# Substitutions in a nanobody against a winged helix protein

Our target is a winged helix DNA-binding domain-containing protein from Bacteroidales.

Target sequence: MFKELDPLLHSQLRLAVMSILLSVEEADFVYLKEKTEATAGNLSVQIDKLNEAGYIQVEKSFVGKKARTIR

Starting nanobody, numbered sequentially along the chain: QVQLQESGGGLVQAGGSLRLSCAASGGTISSYNMAWFRQAPGKAREFAAGISSGGGSTDYEDSVKGRFTISRDNAKNTMYLQMNSLKPEDTAVYYCAAFNIVLNQGDGRLRVTIYWGKGTQVTVSS

Co-folded model of the target and the binder:
């Protein structure tokens, strides 16, 4: 699946996701998909790549987070 | 609270080189991702280069790949951008940023903390 994606398109989407995230305090998948106009599959791949590269830290707790109302 | 100060900008001829520095104070950068953004006259601020805290990975905007090199020295609390083979289109104010992105697995939300530098001007003459 992922090996069939155009490397140039992959790179451009990854940088777009990064740029969008650095303009907000909080985002979810729906917001990112809307702003990038990417498919859900391509966006998911880029979030995984950002995590693998060490830009994104994963919070493993499912309890106690206050919801935030932002863009 | 981390405070960032860029230095190393200036006027350079096309084909020349500059090295930008981003010195941090009020906190350590060791746990932060770092990035350089640039803003040319009349254009939006755009990502140029990034370096992760956790994996040592680097990323570059396509137009600077092979010419720019981002690096960090956590012991000196400083990030660098080596800019070679400069072109007039690289003329911009360059901003450093320190940031964290946390993904909550429970709700799929991404939270971002970012600190910005004040910017340093780079002007490349033809």
């Amino acid at each position: 699946m992922f090996k069939e994606l155009d490397p140039l398109l992959h790179s451009q989407l990854r940088l777009a996701v990064m740029s969008i995230l650095l303009s907000v305090e909080e985002a979810d998948f729906v917001y990112l998909k809307e702003k990038t106009e990417a498919t859900a599959g391509n966006l998911s791949v880029q979030i995984d790549k950002l995590n693998e590269a060490g830009y994104i830290q994963v919070e493993k707790s499912f309890v106690g987070k206050k919801a935030r109302t932002i863009r | 609270q981390v405070q960032l100060q860029e230095s190393g900008g200036g006027l350079v001829q096309a084909g020349g080189s500059l090295r930008l520095s981003c010195a941090a104070s009020g906190g350590t950068i060791s746990s932060y991702n770092m990035a350089w953004f640039r803003q040319a006259p009349g254009k939006a601020r755009e990502f140029a280069a990034g370096i992760s805290s956790g994996g040592g990975s680097t990323d570059y905007e396509d137009s600077v790949k092979g010419r720019f090199t981002i690096s960090r020295d956590n012991a000196k609390n400083t990030m660098y951008l080596q800019m070679n083979s400069l072109k007039p289109e690289d003329t911009a104010v360059y901003y450093c940023a320190a940031f964290n992105i946390v993904l909550n697995q429970g709700d799929g939300r991404l939270r971002v903390t970012i600190y910005w530098g004040k910017g340093t001007q780079v002007t490349v003459s033809s």

Every structure and binding outcome we discuss is computed rather than measured.

## Trial 1: F99Y and G106S

If F99Y and G106S go ahead, the starting design, our first reference, is predicted to remain the better binder. In the nanobody's CDR3 loop, Phe99 rests against target Met18, Leu22 and Tyr55. Tyrosine loses the Tyr55 contact, perhaps because its hydroxyl suits this greasy patch poorly. Binder position 106 also loses a faint touch on target Ser61, so we cannot divide the blame.

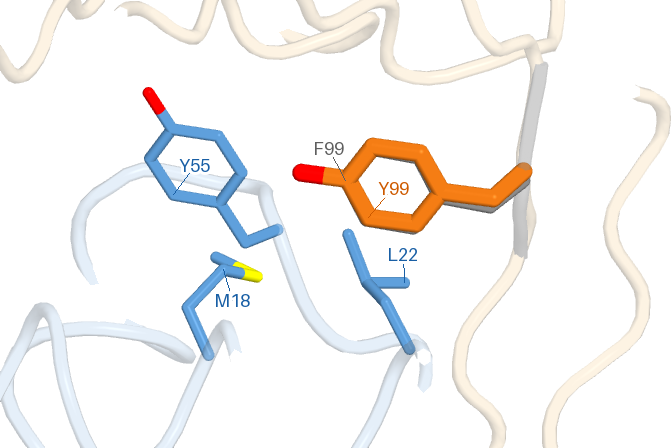
Here is F99Y beside target Met18, Leu22 and Tyr55, with the old side chain gray, the new one orange and the target's residues blue. Dashes in these pictures mark polar contacts in a single prediction; some don't hold up in repeat predictions, and the text doesn't count them.

## Trial 2: S52M

It would seem that S52M leaves predicted affinity far lower. Ser52, in CDR2, hydrogen-bonds to the backbone of target Ala53 and lies against Gly54 and Tyr55. With methionine, the nanobody cannot be placed reliably. A long side chain probably lacks room so close to the target's backbone.

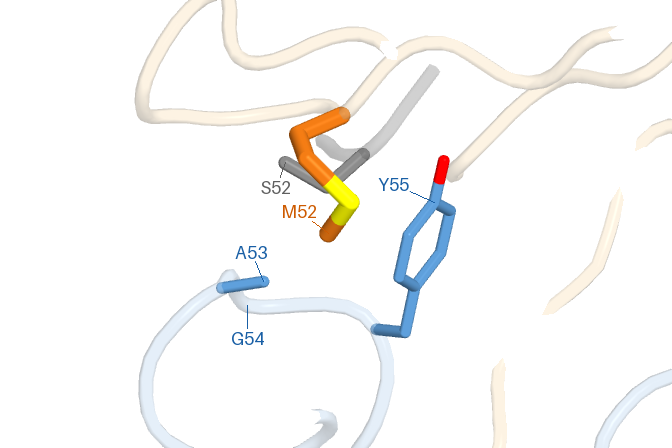
S52M is shown with target Ala53, Gly54 and Tyr55.

## Trial 3: N33M and G55N

On this prediction, N33M with G55N would make binding much weaker. Asn33, in CDR1, leans on target Tyr55 and hydrogen-bonds to its backbone, while the binder's Gly55 has no lasting partner. No dependable complex emerges. Methionine's inability to donate that bond is a plausible cause, though losing glycine could also disturb CDR2.

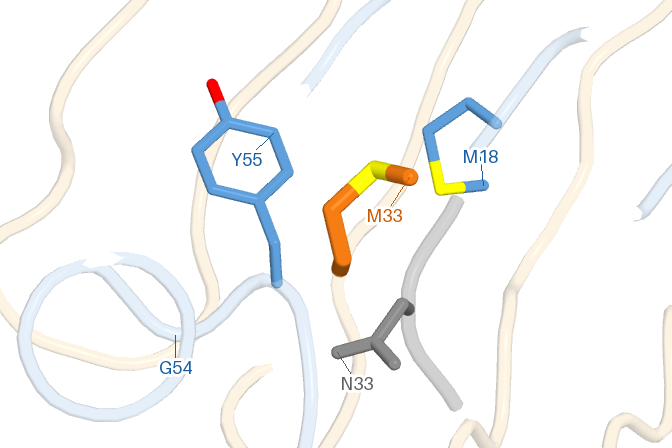
N33M appears beside target Met18, Gly54 and Tyr55.

## Trial 4: G106P and L110F

A note on G106P with L110F: predicted binding goes up. In CDR3, Leu110 touches target Leu21 and Ile56. Phenylalanine keeps Leu21 and the backbone bond to Ala27, and spreads across Ala27, Asp28, Leu32 and Ile47. Binder Pro106 settles against target Lys60 and Ser61, where glycine only grazed Ser61.

Fuller packing and a stiffer loop could both help, even as binder Arg109 and Arg111 stop resting on target Glu26. We carry both substitutions forward as the reference.

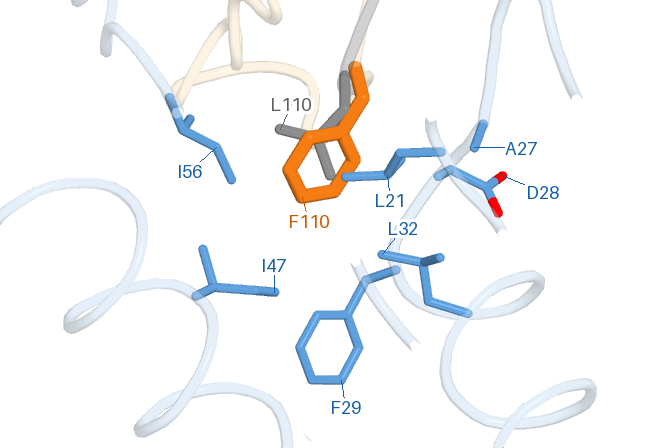
L110F is drawn among target residues including Leu21, Ala27, Leu32, Ile47 and Ile56.

## Trial 5: N33Y and R109F

If we make N33Y and R109F, the reference is expected to be the better binder by far. Binder Asn33 bonds to the backbone of target Tyr55, and Arg109, in CDR3, brushes target Ala27 and Asp28. The variant has no trustworthy placement. Either aromatic ring might be a poor stand-in for the polar group it replaces.

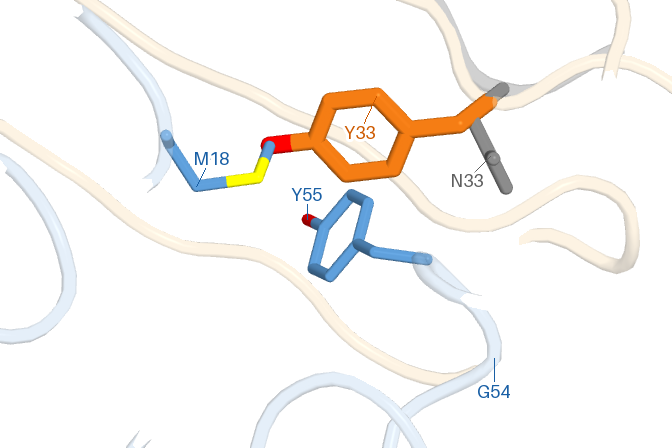
N33Y is laid onto the reference's pose, near target Met18, Gly54 and Tyr55.

## Trial 6: G50W, I51L and V102N

It would seem that G50W, I51L and V102N leave computed affinity much lower. In CDR2, Gly50 and Ile51 hydrogen-bond through their backbones to target Tyr55, while CDR3's Val102 touches target Glu59. We get no reliable structure afterward. Crowding by tryptophan is the natural suspect, but it is not tested alone.

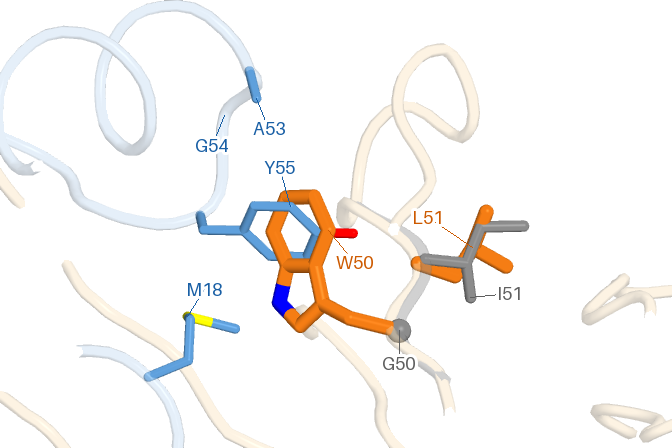
G50W and I51L are overlaid on the reference's pose, with target Met18, Ala53, Gly54 and Tyr55.

## Trial 7: R109Q

On this prediction, R109Q would make binding far weaker. Binder Arg109 only skims target Ala27 and Asp28, yet glutamine leaves the whole complex uncertain. Such light contacts do not explain the result. Possibly the positive charge matters near the target's acidic Glu26 and Asp28.

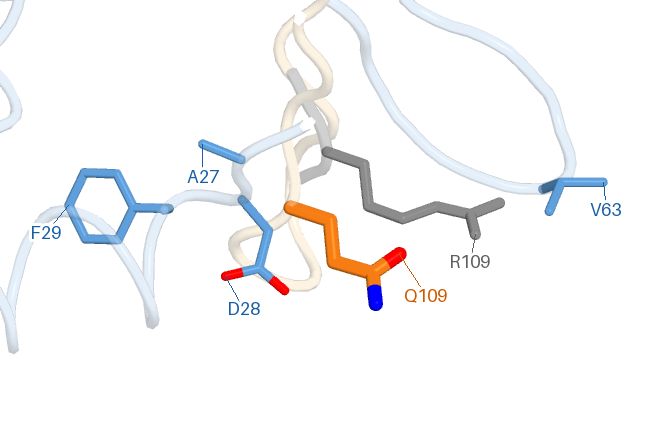
R109Q is shown near target Ala27, Asp28, Phe29 and Val63.

## Trial 8: S52L, V102T and R111D

A note on S52L, V102T and R111D: modelled binding drops sharply. In the reference, binder Ser52 bonds to the backbone of target Ala53, while binder Val102 touches target Glu59 and Arg111 forms a salt bridge with it. No convincing arrangement survives. Leucine may crowd its site, and aspartate may turn attraction into repulsion.

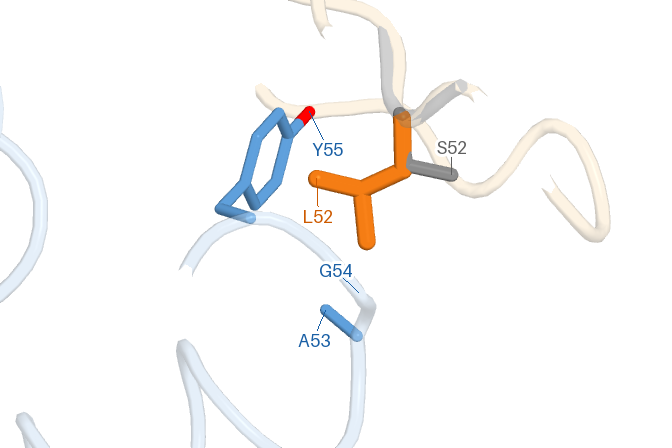
S52L is superimposed on the reference's pose beside target Ala53, Gly54 and Tyr55.

## Trial 9: F99V and P106I

If F99V and P106I go ahead, the reference is predicted to bind much better than the variant. Binder Val99 still reaches target Leu22 but loses Met18 and Tyr55, and binder Ile51 loses its bond to Tyr55. Ile106 keeps proline's partners, target Lys60 and Ser61. Despite some gains elsewhere, the missing ring looks costly, although proline's rigidity may count too.

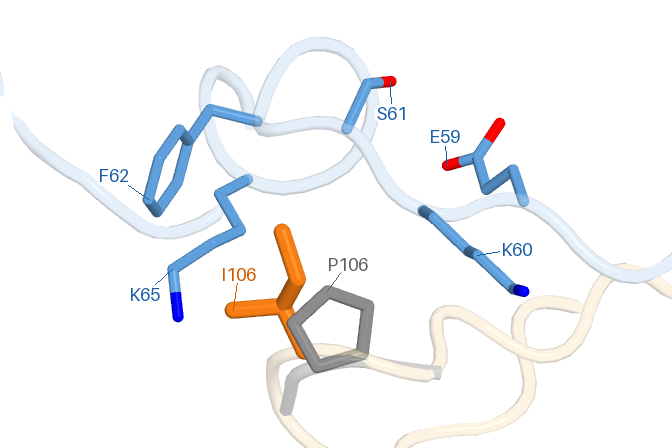
P106I appears with target Glu59, Lys60, Ser61, Phe62 and Lys65.

## Trial 10: Q105R

It would seem that Q105R leaves predicted affinity about where it was. Gln105, in CDR3, lies on target Val58 and pairs backbone to backbone with Glu59. Arginine keeps both and adds a salt bridge to target Asp48. That bridge may only repay the cost of ordering and partly desolvating a long, charged side chain. The reference stays.

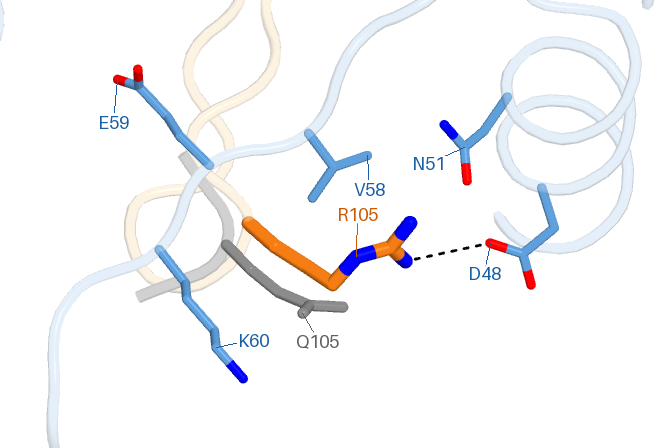
Q105R is drawn with target Asp48, Asn51, Val58, Glu59 and Lys60.

## Trial 11: D59G and V102Q

On this prediction, D59G with V102Q would weaken binding greatly. The binder's Asp59, in CDR2, forms a salt bridge with target Arg14 and a hydrogen bond with Tyr55. Glycine bonds to Tyr55 through its backbone but offers no charge. Meanwhile, target Glu59 loses its contact with binder position 102 and its bridge to binder Arg111. Either site could account for the fall.

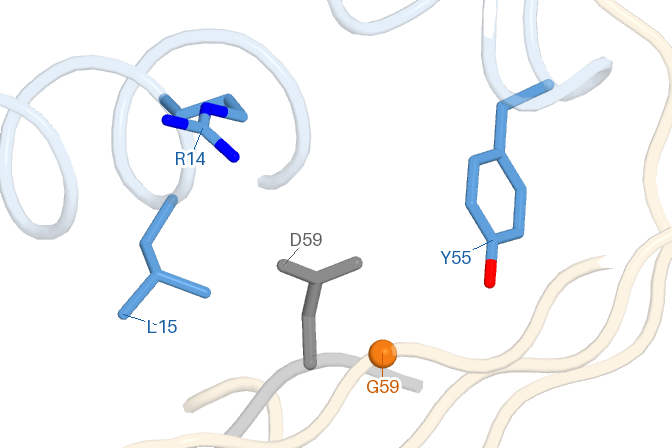
D59G is shown beside target Arg14, Leu15 and Tyr55.

## Trial 12: Q105I

A note on Q105I: computed binding rises. Binder Ile105 retains glutamine's contact with target Val58 and backbone bond with Glu59, and now also presses against Glu59 and Lys60. Binder Arg111 returns to target Glu26. A hydrophobic, beta-branched residue plausibly suits this strand-like pairing better than glutamine or arginine. Q105I joins the reference.

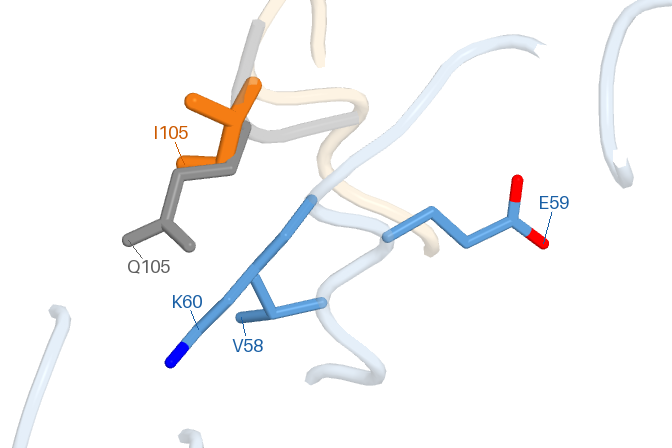
Q105I appears alongside target Val58, Glu59 and Lys60.

## Trial 13: I51M and I114W

If we introduce I51M and I114W, the reference is expected to remain much the stronger binder. Binder Met51 loses the backbone bond to target Tyr55, while Trp114, in CDR3, touches only target Leu22, as isoleucine does. Binder Ser52 gains contacts, but the bridge from binder Asp59 to target Arg14 disappears, as does framework Phe47's contact with target Leu15. This suggests that the CDR2 side shifts unfavorably.

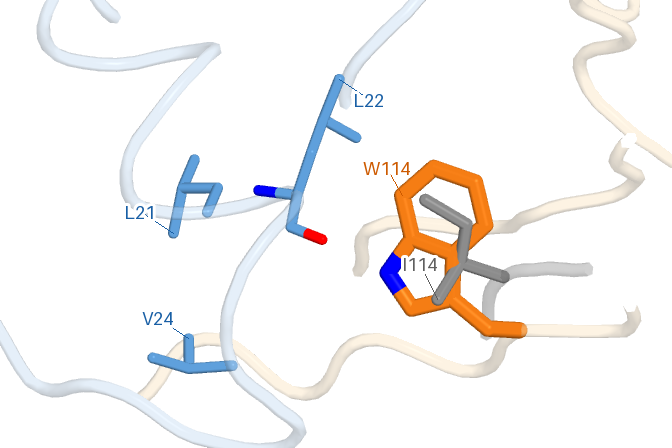
I114W is drawn near target Leu21, Leu22 and Val24.

## Trial 14: I101V

It would seem that I101V leaves modelled affinity lower. Ile101, in CDR3, spans target Leu21, Leu22 and Ile56. Valine keeps Ile56 and the backbone bond with Gln57 but loses the leucines. Being one carbon smaller, it apparently falls short of the target's helix.

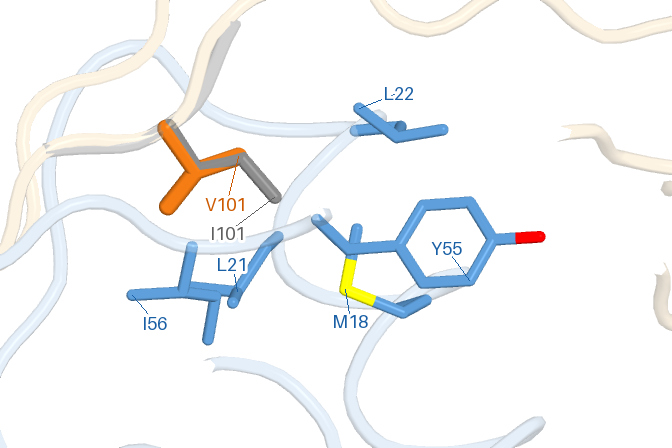
I101V is shown among target Met18, Leu21, Leu22, Tyr55 and Ile56.

## Trial 15: I51V, F110L and V112P

On this prediction, I51V, F110L and V112P would make binding weaker. Binder Val51 preserves the bond to target Tyr55. Leu110, however, gives up the ring's packing against target Ala27, Asp28, Leu32 and Ile47. In CDR3, Pro112 has no amide hydrogen and loses valine's backbone bond to target Glu25. Both losses probably contribute.

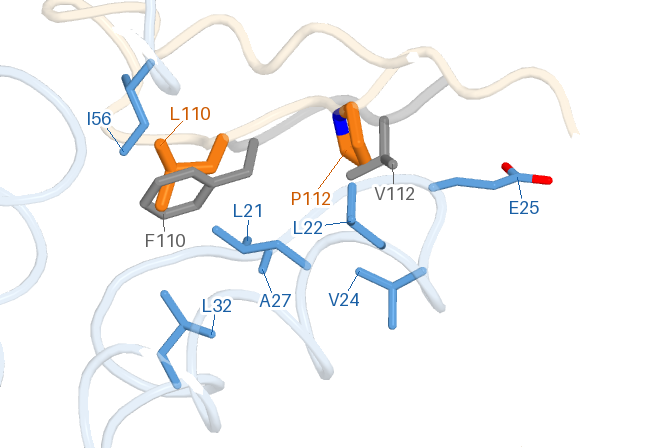
F110L and V112P appear with target residues including Leu21, Glu25, Ala27, Leu32 and Ile56.

## Trial 16: S52T, V102R and V112T

A note on S52T, V102R and V112T: predicted binding goes up. Binder Thr52 sits against target Gly54 and Tyr55, which serine only brushes in the reference. Arg102 keeps valine's contact with target Glu59 and adds a salt bridge to it. Thr112 preserves valine's shape and contacts, while gaining target Leu22 and a hydrogen bond to the backbone of Leu21.

Each change looks helpful, but none is isolated. All three enter the reference.

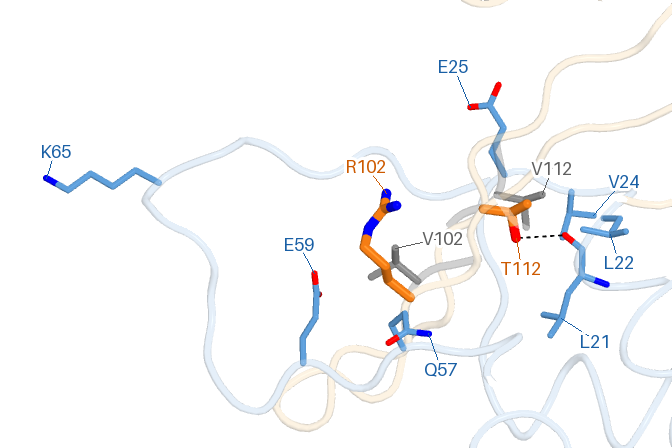
V112T and V102R are drawn with target residues including Leu21, Leu22, Glu25 and Glu59.

## Trial 17: T52Y and R111D

If T52Y and R111D go ahead, the reference is predicted to be the far better binder. Binder Thr52 fits against target Gly54 and Tyr55, and Arg111 now forms a salt bridge with target Glu26. The variant finds no credible position. As in trial 8, bulk at 52 and charge reversal at 111 are both plausible causes.

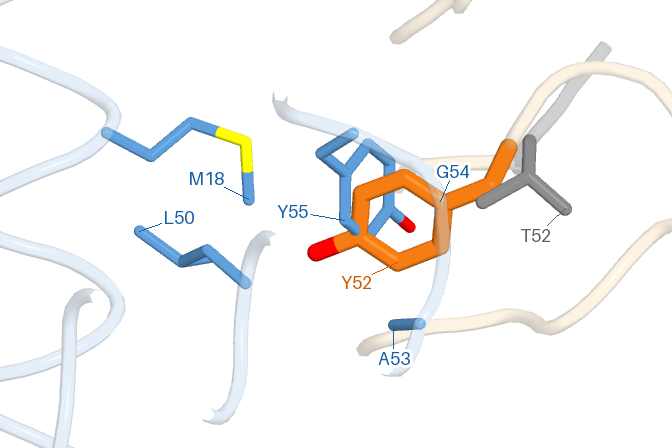
T52Y is laid onto the reference's pose, near target Met18, Leu50, Ala53, Gly54 and Tyr55.

## Trial 18: I101Y

It would seem that I101Y leaves computed affinity far lower. Binder Tyr101 keeps isoleucine's partners, adds target Met18 and Tyr55, and hydrogen-bonds to the Met18 backbone. Those gains do not explain a loss. One clue is that binder Phe110 loses target Ile56, so the new ring may crowd its neighbor.

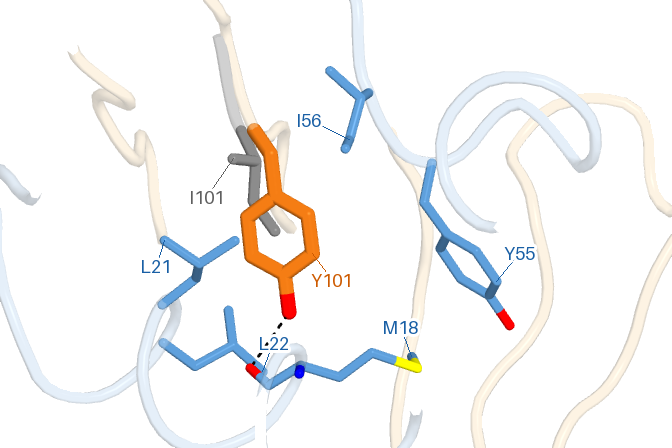
I101Y is shown among target Met18, Leu21, Leu22, Tyr55 and Ile56.

## Trial 19: D59R and F110L

On this prediction, D59R with F110L would make binding much weaker. Binder Arg59 puts a positive charge beside target Arg14, replacing a salt bridge with likely repulsion, and loses aspartate's hold on Tyr55. Binder Leu110 again fails to reach target Leu32 and Ile47. The two may well compound each other.

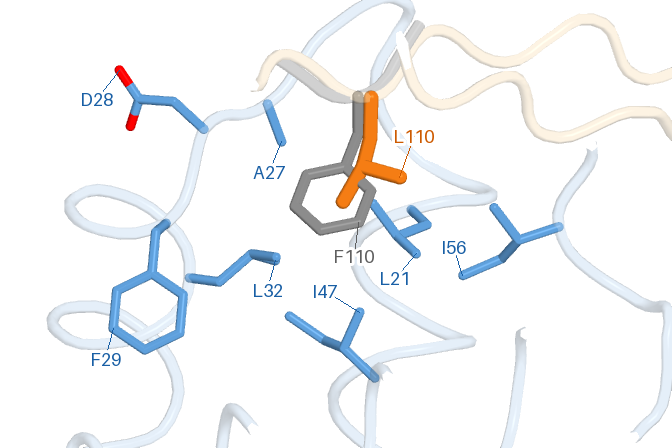
F110L appears with target residues including Leu21, Ala27, Leu32, Ile47 and Ile56.

## The design with S52T, V102R, Q105I, G106P, L110F and V112T

Our best design is the reference from trial 16, which includes the substitutions from trials 4 and 12. It is predicted to bind far better than the start, with a confidently modelled interface.

Final sequence: QVQLQESGGGLVQAGGSLRLSCAASGGTISSYNMAWFRQAPGKAREFAAGITSGGGSTDYEDSVKGRFTISRDNAKNTMYLQMNSLKPEDTAVYYCAAFNIRLNIPDGRFRTTIYWGKGTQVTVSS

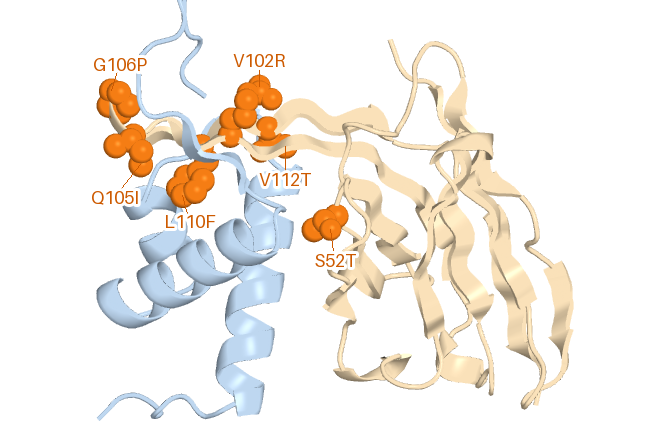
The whole final complex shows the target in pale blue, the binder in pale orange and the side chains that differ from the start as orange spheres.

## What this target wants from a binder

The predictions favor a CDR3 whose backbone pairs with the target's strands at Glu25, Ala27, Gln57 and Glu59, and whose side chains cover the hydrophobic surface around Met18, Leu21, Leu22 and Ile56. On the binder, that means phenylalanine at 99 and 110 and isoleucine at 101 and 105. The isoleucines have the cleanest evidence, since those positions are varied alone. Binder Pro106 and Thr112 are favored as parts of combinations.

Around target Tyr55, the predictions favor keeping binder Asn33, Gly50 and Ile51, with a small serine or threonine at 52. They also favor complementary charges: binder Asp59 facing target Arg14, and arginines at 102, 109 and 111 facing target Glu59, Glu26 and Asp28.

They argue against bulk at binder position 52, and probably at 33 and 50. They also discourage removing or reversing those charges, shrinking the phenylalanines, and putting proline at 112, where the backbone bonds to the target. At 101, both a smaller and a larger side chain lower predicted binding, so fit appears to matter more than simply adding contacts.